The surface that this nanobody covers on its target, an Asp23/Gls24 family envelope stress response protein from an unclassified Mycoplasma, is formed by a helix, a neighbouring strand and the loops around them. The helix side offers charged and polar side chains, while the strand side offers backbone groups and a run of leucines. All structures and binding outcomes described here come from computation, not from measurement.

Target sequence: MSWINVSYHSDQVYVVQESAILDSIKLCFANNKQIKLVNRPRISIDSKRNNCYIFLDVKVKLNSNKKVNVIIKELTKSIETSVKKLINITPKNIQISLLSLY

Starting nanobody sequence: QVQLQESGGGLVQPGGSLRLSCAASGDISNSLLVGWYRQAPGHQRELVAVKLRNGATEYTESVKGRFTISRDNARKMVYLQMNSLKPEDTAVYYCNAVPQITTRNRDYDDDYWGQGTQVTVSS

Co-folded model of the target and the binder:
């Protein structure tokens, strides 16, 4: 698995393993009853090892009391917030592929 | 901002067919889904059909086997083929597209809706 280097308090660097980012993403899904992962998240770490791209395959509950775009926007914001806490930068992209409705 | 415009509605006898078209002013090929909804007077807008980016489709039960959703990304079109029409299919039909959502474009407005096209099935 790959890693990200994180600058902290200007004079410190620590490492965030890809697995920690994956676990943070999975936790965001565990707290949501309207959207589920279909496949494992894919993370592409940039060449400078300070940020990442996140690719998610999901299914969304049809006929929920929320619209599909709202469900996805809220999840994306939750993932952005959780990952930013880990790597101290907003992920470069979180891309959702909607594979089915259930 | 993409604008959607429906066409192809009209008056038809029971058992007849109509093909609805939805023209987009911009590229909708990367949308998460496209779809058709309908609203009869005094009723809530209800789902009719959706087509996901990967080609998967879902239909409300009352139209399965009679309606077919399709899309042409090159022409920026979404279609609804409506066969074996019944009086209960009478409604205003709305085209819908849900854009791809990323952190780079998370602040997009709501999904896109057309203005609607009237379908009337009457003997």
């Amino acid at each position: 698995m790959s890693w990200i280097n994180v600058s902290y308090h200007s004079d410190q660097v620590y490492v965030v393993q890809e697995s920690a980012i994956l676990d943070s993403i999975k936790l965001c899904f565990a707290n949501n009853k309207q959207i589920k992962l279909v496949n494992r998240p894919r993370i592409s770490i940039d060449s400078k090892r300070n940020n990442c791209y996140i690719f998610l395959d999901v299914k969304v509950k049809l006929n929920s009391n929320k619209k599909v775009n709202v469900i996805i926007k809220e999840l994306t914001k939750s993932i952005e917030t959780s990952v930013k806490k880990l790597i101290n930068i907003t992920p470069k992209n979180i891309q959702i592929s909607l594979l089915s409705l259930y | 901002q993409v604008q959607l415009q429906e066409s192809g509605g009209g008056l038809v006898q029971p058992g007849g067919s109509l093909r609805l078209s939805c023209a987009a002013s911009g590229d909708i090929s990367n949308s998460l889904l496209v779809g058709w909804y309908r609203q009869a007077p005094g009723h809530q807008r209800e789902l009719v059909a959706v087509k996901l980016r990967n080609g998967a489709t879902e239909y409300t039960e009352s139209v399965k086997g009679r309606f077919t959703i399709s899309r042409d990304n090159a022409r920026k079109m979404v279609y609804l083929q409506m066969n074996s029409l019944k009086p209960e299919d009478t409604a205003v039909y709305y085209c819908n597209a849900v854009p791809q959502i990323t952190t780079r474009n998370r602040d997009y407005d709501d999904d896109y809706w057309g203005q609607g096209t009237q379908v009337t099935v009457s003997s």

Residues are numbered sequentially along each chain, not by an antibody scheme. At the start, the binder's CDR3 loop spans the target helix and strand, making salt bridges with target Lys67 and Glu80. CDR1 touches target Val68 and Leu98, CDR2 covers target Leu98 to Leu101, and the framework meets target Leu62. Each variant is built on and compared with the baseline, the best design so far.

The first variant combines Leu32Lys in CDR1 with Leu52Ile in CDR2 and is expected to be a weaker binder. Both original leucines rest against target Leu98, and binder Leu52 also meets target Ser100 and Leu101. The variant cannot be placed reliably on the target. A charge beside this nonpolar patch could be costly, as could the altered branching at position 52, but the effects cannot be separated.

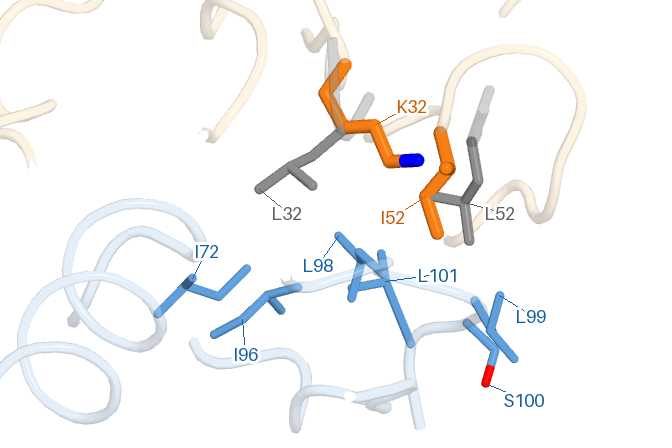
Leu32Lys and Leu52Ile near target Ile72, Ile96 and Leu98 to Leu101, with old side chains in gray, new ones in orange and target residues in blue. Dashes in these pictures mark polar contacts in a single prediction; the text goes by what most predictions agree on, which may be fewer bonds.

Asp110Tyr, in CDR3, is expected to leave affinity about the same. The aspartate only grazes target Lys67, Asn69 and Lys73, and the tyrosine just brushes Asn69. The backbone of binder Arg104 gains a hydrogen bond to target Asn93, while that of binder Asp109 loses its bond to target Lys73. The baseline stays.

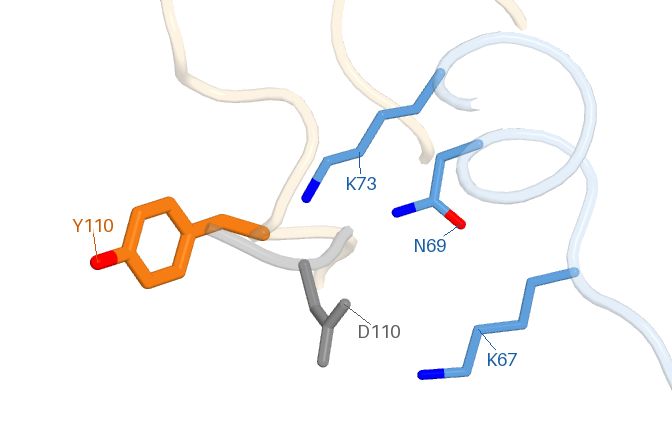
Asp110Tyr beside target Lys67, Asn69 and Lys73.

Together, Leu32Pro and Tyr108Asn are predicted to destabilize the complex greatly. In the baseline, binder Leu32 touches target Leu98, and Tyr108 in CDR3 hydrogen-bonds through its backbone to target Lys73. No dependable binding arrangement emerges for the variant. Proline restricts the backbone and might distort CDR1, although either mutation could contribute.

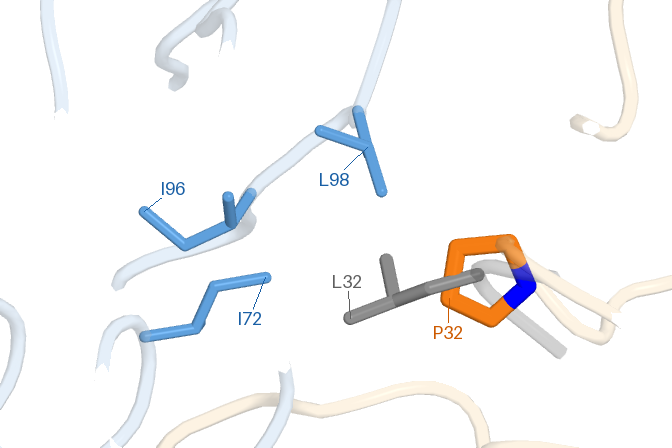
Leu32Pro with target Ile72, Ile96 and Leu98.

Reversing a charge with Asp110Arg is expected neither to help nor to hurt. The arginine keeps only a glancing contact with target Lys73, and binder Arg104 again gains a backbone hydrogen bond to target Asn93. With aspartate, tyrosine and arginine faring alike, binder position 110 seems to contribute little in this design.

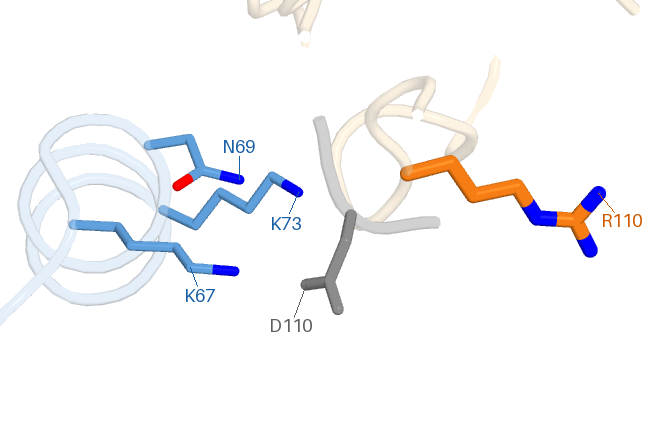
Asp110Arg beside target Lys67, Asn69 and Lys73.

The same reversal one residue along, Asp111Arg, is expected to reduce affinity. Binder Asp111 forms a salt bridge with target Lys67 and lies against target Asn69. The variant's placement is uncertain, but a likely explanation is that arginine removes this attraction and brings a positive charge toward the lysine.

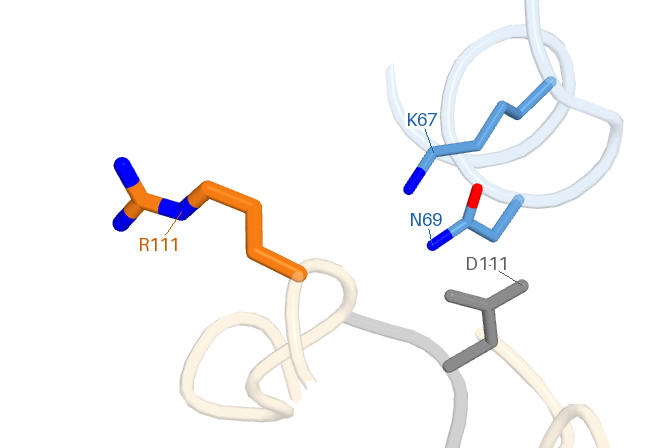
Asp111Arg near target Lys67 and Asn69, with the variant superimposed on the baseline's pose.

Removing that side chain with Asp111Gly is also expected to hurt. Glycine has nothing with which to pair with target Lys67 or pack against Asn69, and again no reliable complex is modelled. Since glycine adds neither bulk nor positive charge, the loss of the aspartate itself probably matters, though extra loop flexibility may play a part.

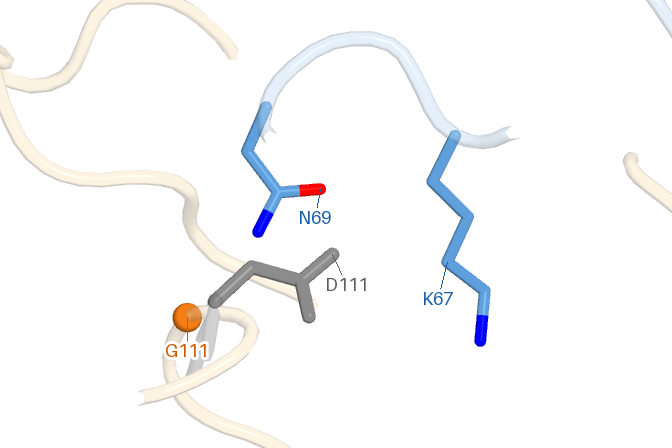
Asp111Gly with target Lys67 and Asn69.

A variant carrying Leu32Ile and Leu52Ala is predicted to destabilize the complex. Both binder positions remain nonpolar, yet the variant has no well-defined position on the target. Alanine is probably too short to cover target Leu98, Ser100 and Leu101 as leucine does, and isoleucine may fit differently against Leu98. Neither can be blamed alone.

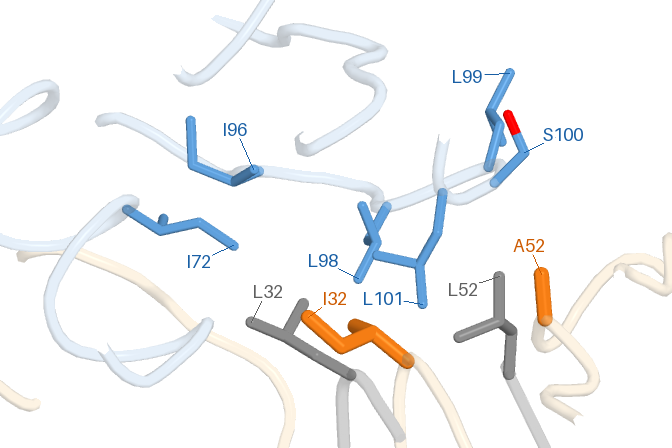
Leu32Ile and Leu52Ala near target Ile72, Ile96 and Leu98 to Leu101.

Val98Ile, near the start of CDR3, is expected to enhance affinity. The valine contacts target Asn69, and isoleucine, longer by one carbon, keeps that contact while reaching target Val68 on the helix. The added nonpolar packing is a plausible source of the gain. This variant becomes the baseline.

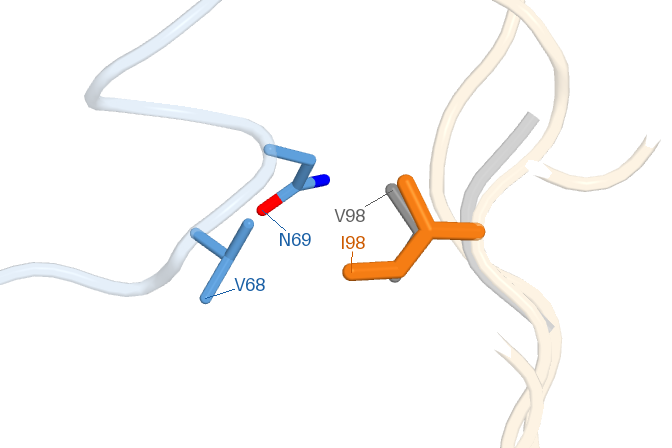
Val98Ile against target Val68 and Asn69.

In CDR2, Glu58Tyr is predicted to stabilize the complex. The glutamate lies against target Leu101, whereas tyrosine packs against both Ser100 and Leu101 and hydrogen-bonds to the Leu101 backbone. An aromatic ring probably suits this leucine better than a carboxylate does. Elsewhere, binder Arg106 gains a backbone hydrogen bond to target Lys73, and binder Thr103 loses its bond to the backbone of target Ile94. The mutation is carried forward.

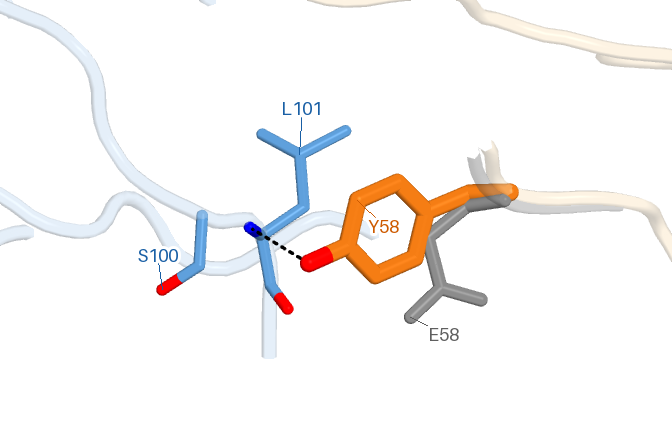
Glu58Tyr against target Ser100 and Leu101.

Adding Val50Ala in CDR2 and Thr103Ile in CDR3 is expected to give a stronger binder. The isoleucine keeps threonine's packing against target Ile94 and extends it to Asn93. The alanine largely withdraws from target Leu101, which binder Leu33 now contacts. Binder Leu52 also reaches target Leu99, and binder Tyr58 meets target Leu62 while losing its hydrogen bond to Leu101. The gain could reflect better coverage of the strand, repacking around the smaller alanine, or both. Both mutations join the baseline.

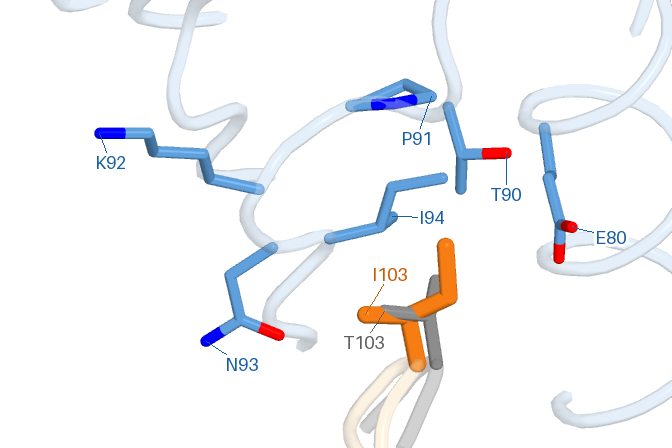
Thr103Ile with target Glu80 and Thr90 to Ile94.

Thr102Ser makes little difference to predicted affinity. This CDR3 threonine now only skims target Asn93 and Ile94, while serine settles against Gln95. Binder Ile101 gains a hydrogen bond between its backbone and that of target Ile96, and binder Arg104 packs against target Asn93. The added contacts bring no evident benefit, and the mutation is not kept.

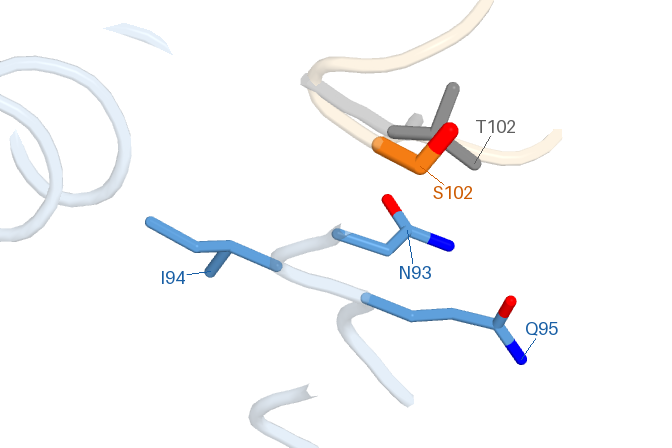
Thr102Ser alongside target Asn93, Ile94 and Gln95.

With Ala56Asn in CDR2, the nanobody is expected to bind about as well as the baseline. Alanine scarcely reaches target Leu99, whereas asparagine hydrogen-bonds to its backbone, and binder Gln44 gains a bond to target Asn65. Such bonds may only repay the cost of taking polar groups out of water. Alanine is retained.

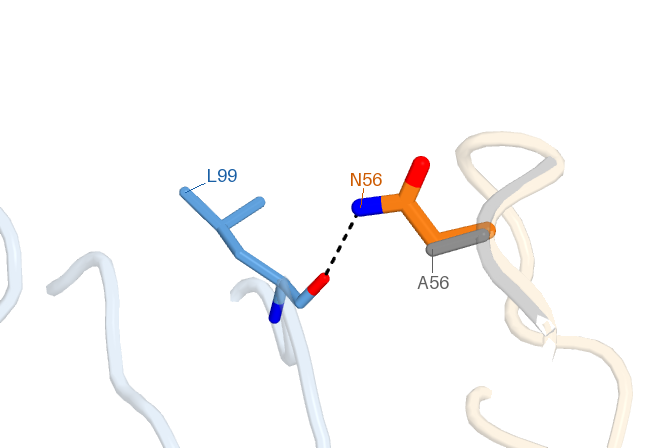
Ala56Asn next to target Leu99.

Tyr108Arg is likewise predicted to be neutral. In the current design, neither residue makes a lasting contact with the target, which probably explains why an aromatic ring and a positive charge are interchangeable here. The baseline is unchanged.

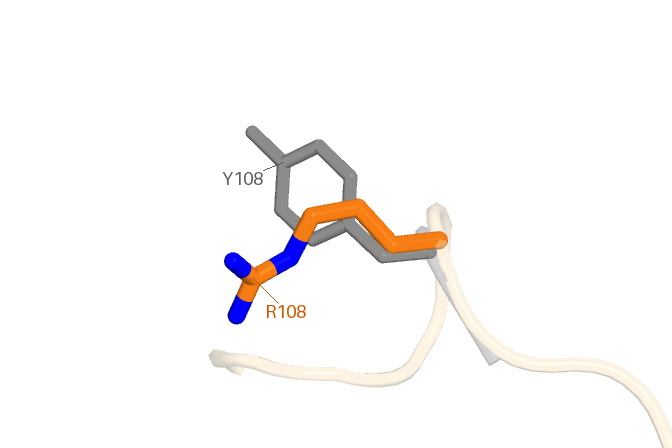
Tyr108Arg, with no target residue near enough to be drawn.

Asp111Phe is expected to make a weaker binder. The salt bridge to target Lys67 and the packing against Asn69 disappear, and the ring finds no stable contact in their place. Binder Asp109 also loses its backbone hydrogen bond to target Lys73. Positive, minimal and aromatic replacements have all fallen short at position 111, suggesting a need for the small acidic side chain.

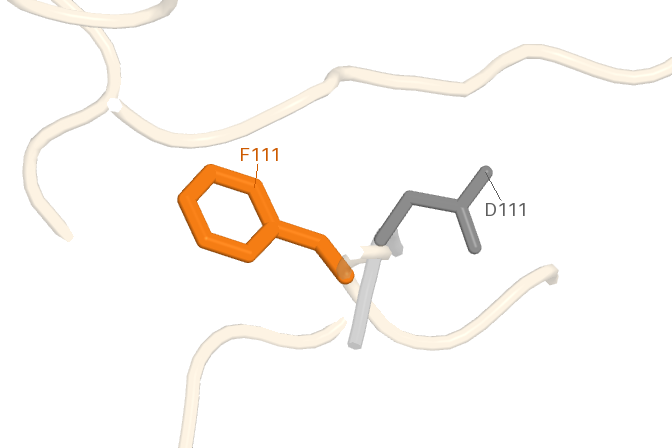
Asp111Phe, with the baseline binder superimposed on the variant's pose and no target residue near enough to be drawn.

Restoring the original residue with Ile98Val leaves predicted affinity essentially unchanged. Valine keeps contact with target Asn69 but gives up Val68. Binder Leu33 also loses its packing against target Leu101, and binder Asp110 loses a salt bridge it has by now formed with target Lys67. The contacts do not explain why these losses are tolerated, but isoleucine's earlier advantage seems to depend on the rest of the design. The baseline keeps Ile98.

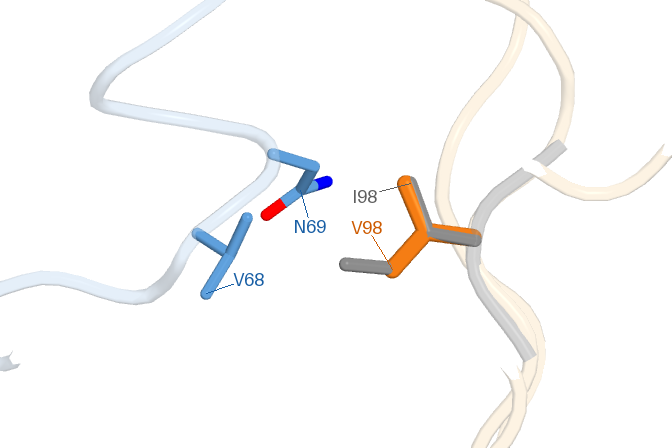
Ile98Val against target Val68 and Asn69.

On its own, Leu32Pro is expected to reduce affinity. In this baseline the leucine only lightly touches target Ile72, Ile96 and Leu98, and proline merely grazes Leu98. Further away, binder Gln100 loses its hydrogen bond to the backbone of target Ile96, and binder Arg106 stops packing against target Lys73. Proline in CDR1 may therefore disturb how CDR3 is seated.

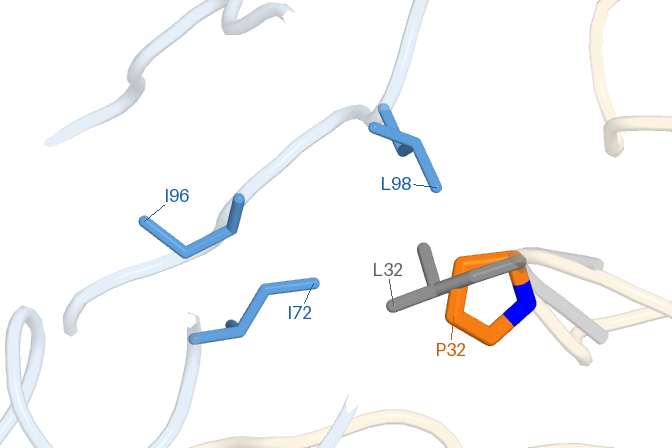
Leu32Pro near target Ile72, Ile96 and Leu98.

The conservative CDR3 pair Ile101Leu and Arg104Lys is predicted to leave the complex about as stable as before. Leucine keeps isoleucine's contacts with target Ile72 and Lys73, though not Asn69. The arginine only brushes target Lys92, and the lysine has no persistent partner. Enough of the packing on the helix apparently survives, but the pair is not adopted.

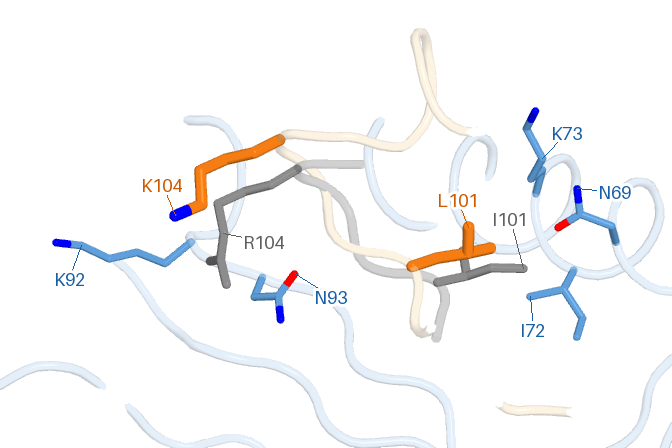
Ile101Leu and Arg104Lys with target Asn69, Ile72, Lys73, Lys92 and Asn93.

Combining Leu32Arg with Asp111Gly is expected to hurt severely. No trustworthy arrangement of the complex is found. The pair removes the aspartate's salt bridge to target Lys67 and puts a charge where leucine borders the nonpolar target residues Ile72, Ile96 and Leu98. Asp111Gly alone is less damaging, which hints that arginine adds to the harm, although that result comes from an earlier baseline.

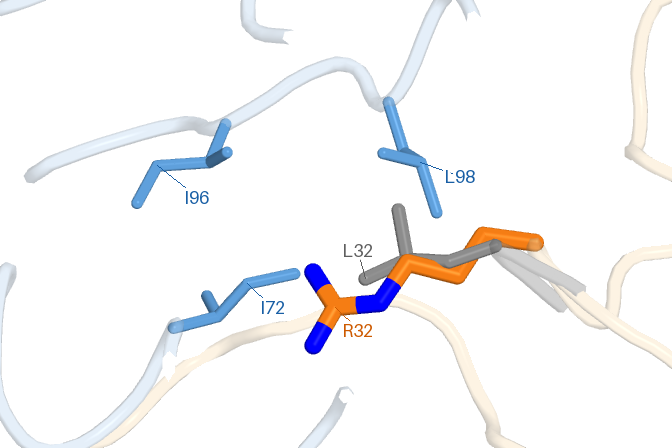
Leu32Arg near target Ile72, Ile96 and Leu98.

The best design overall carries Val50Ala, Glu58Tyr, Val98Ile and Thr103Ile. It is expected to be a much stronger binder than the starting nanobody, and its interface is modelled with moderate confidence.

Final nanobody sequence: QVQLQESGGGLVQPGGSLRLSCAASGDISNSLLVGWYRQAPGHQRELVAAKLRNGATYYTESVKGRFTISRDNARKMVYLQMNSLKPEDTAVYYCNAIPQITIRNRDYDDDYWGQGTQVTVSS

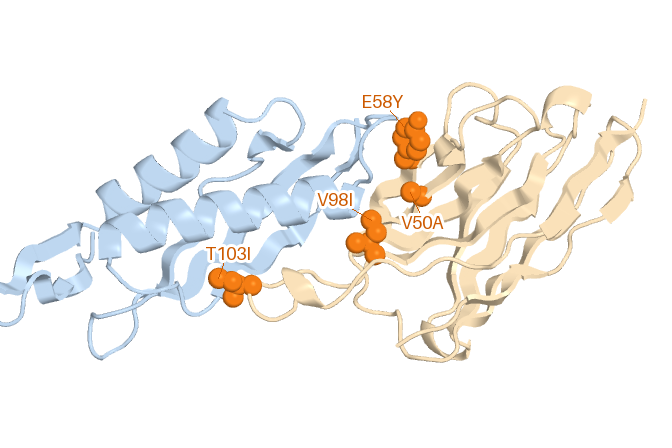
The whole final complex, with the target in pale blue, the binder in pale orange and the side chains introduced by Val50Ala, Glu58Tyr, Val98Ile and Thr103Ile as orange spheres.

Against this target, the predictions favor nonpolar and aromatic coverage of the leucine-rich patch formed by target Leu62 and Leu98 to Leu101. Binder Leu33, Leu47, Leu52 and Tyr58 provide it, with tyrosine preferred to glutamate at position 58. Binder Asn54 and Gln100 supply amide side chains that hydrogen-bond to the backbone of target Leu99 and Ile96. Isoleucine at binder position 103, against target Asn93 and Ile94, is favored in combination with a small alanine at position 50.

On the helix side, the predictions favor branched aliphatic residues at binder positions 98 and 101, with some latitude in their exact shape, flanked by complementary charges. Binder Asp111 opposite target Lys67 has the strongest support, while binder Arg106 pairs with target Glu80 in the models but is untested by mutation. The changes to avoid are replacing binder Asp111 and placing proline at position 32. Paired mutations also caution against a positive charge at position 32 or the loss of binder Leu52. Binder positions 56, 102, 108 and 110 tolerate the substitutions tried but gain nothing in predicted affinity, even where new contacts appear.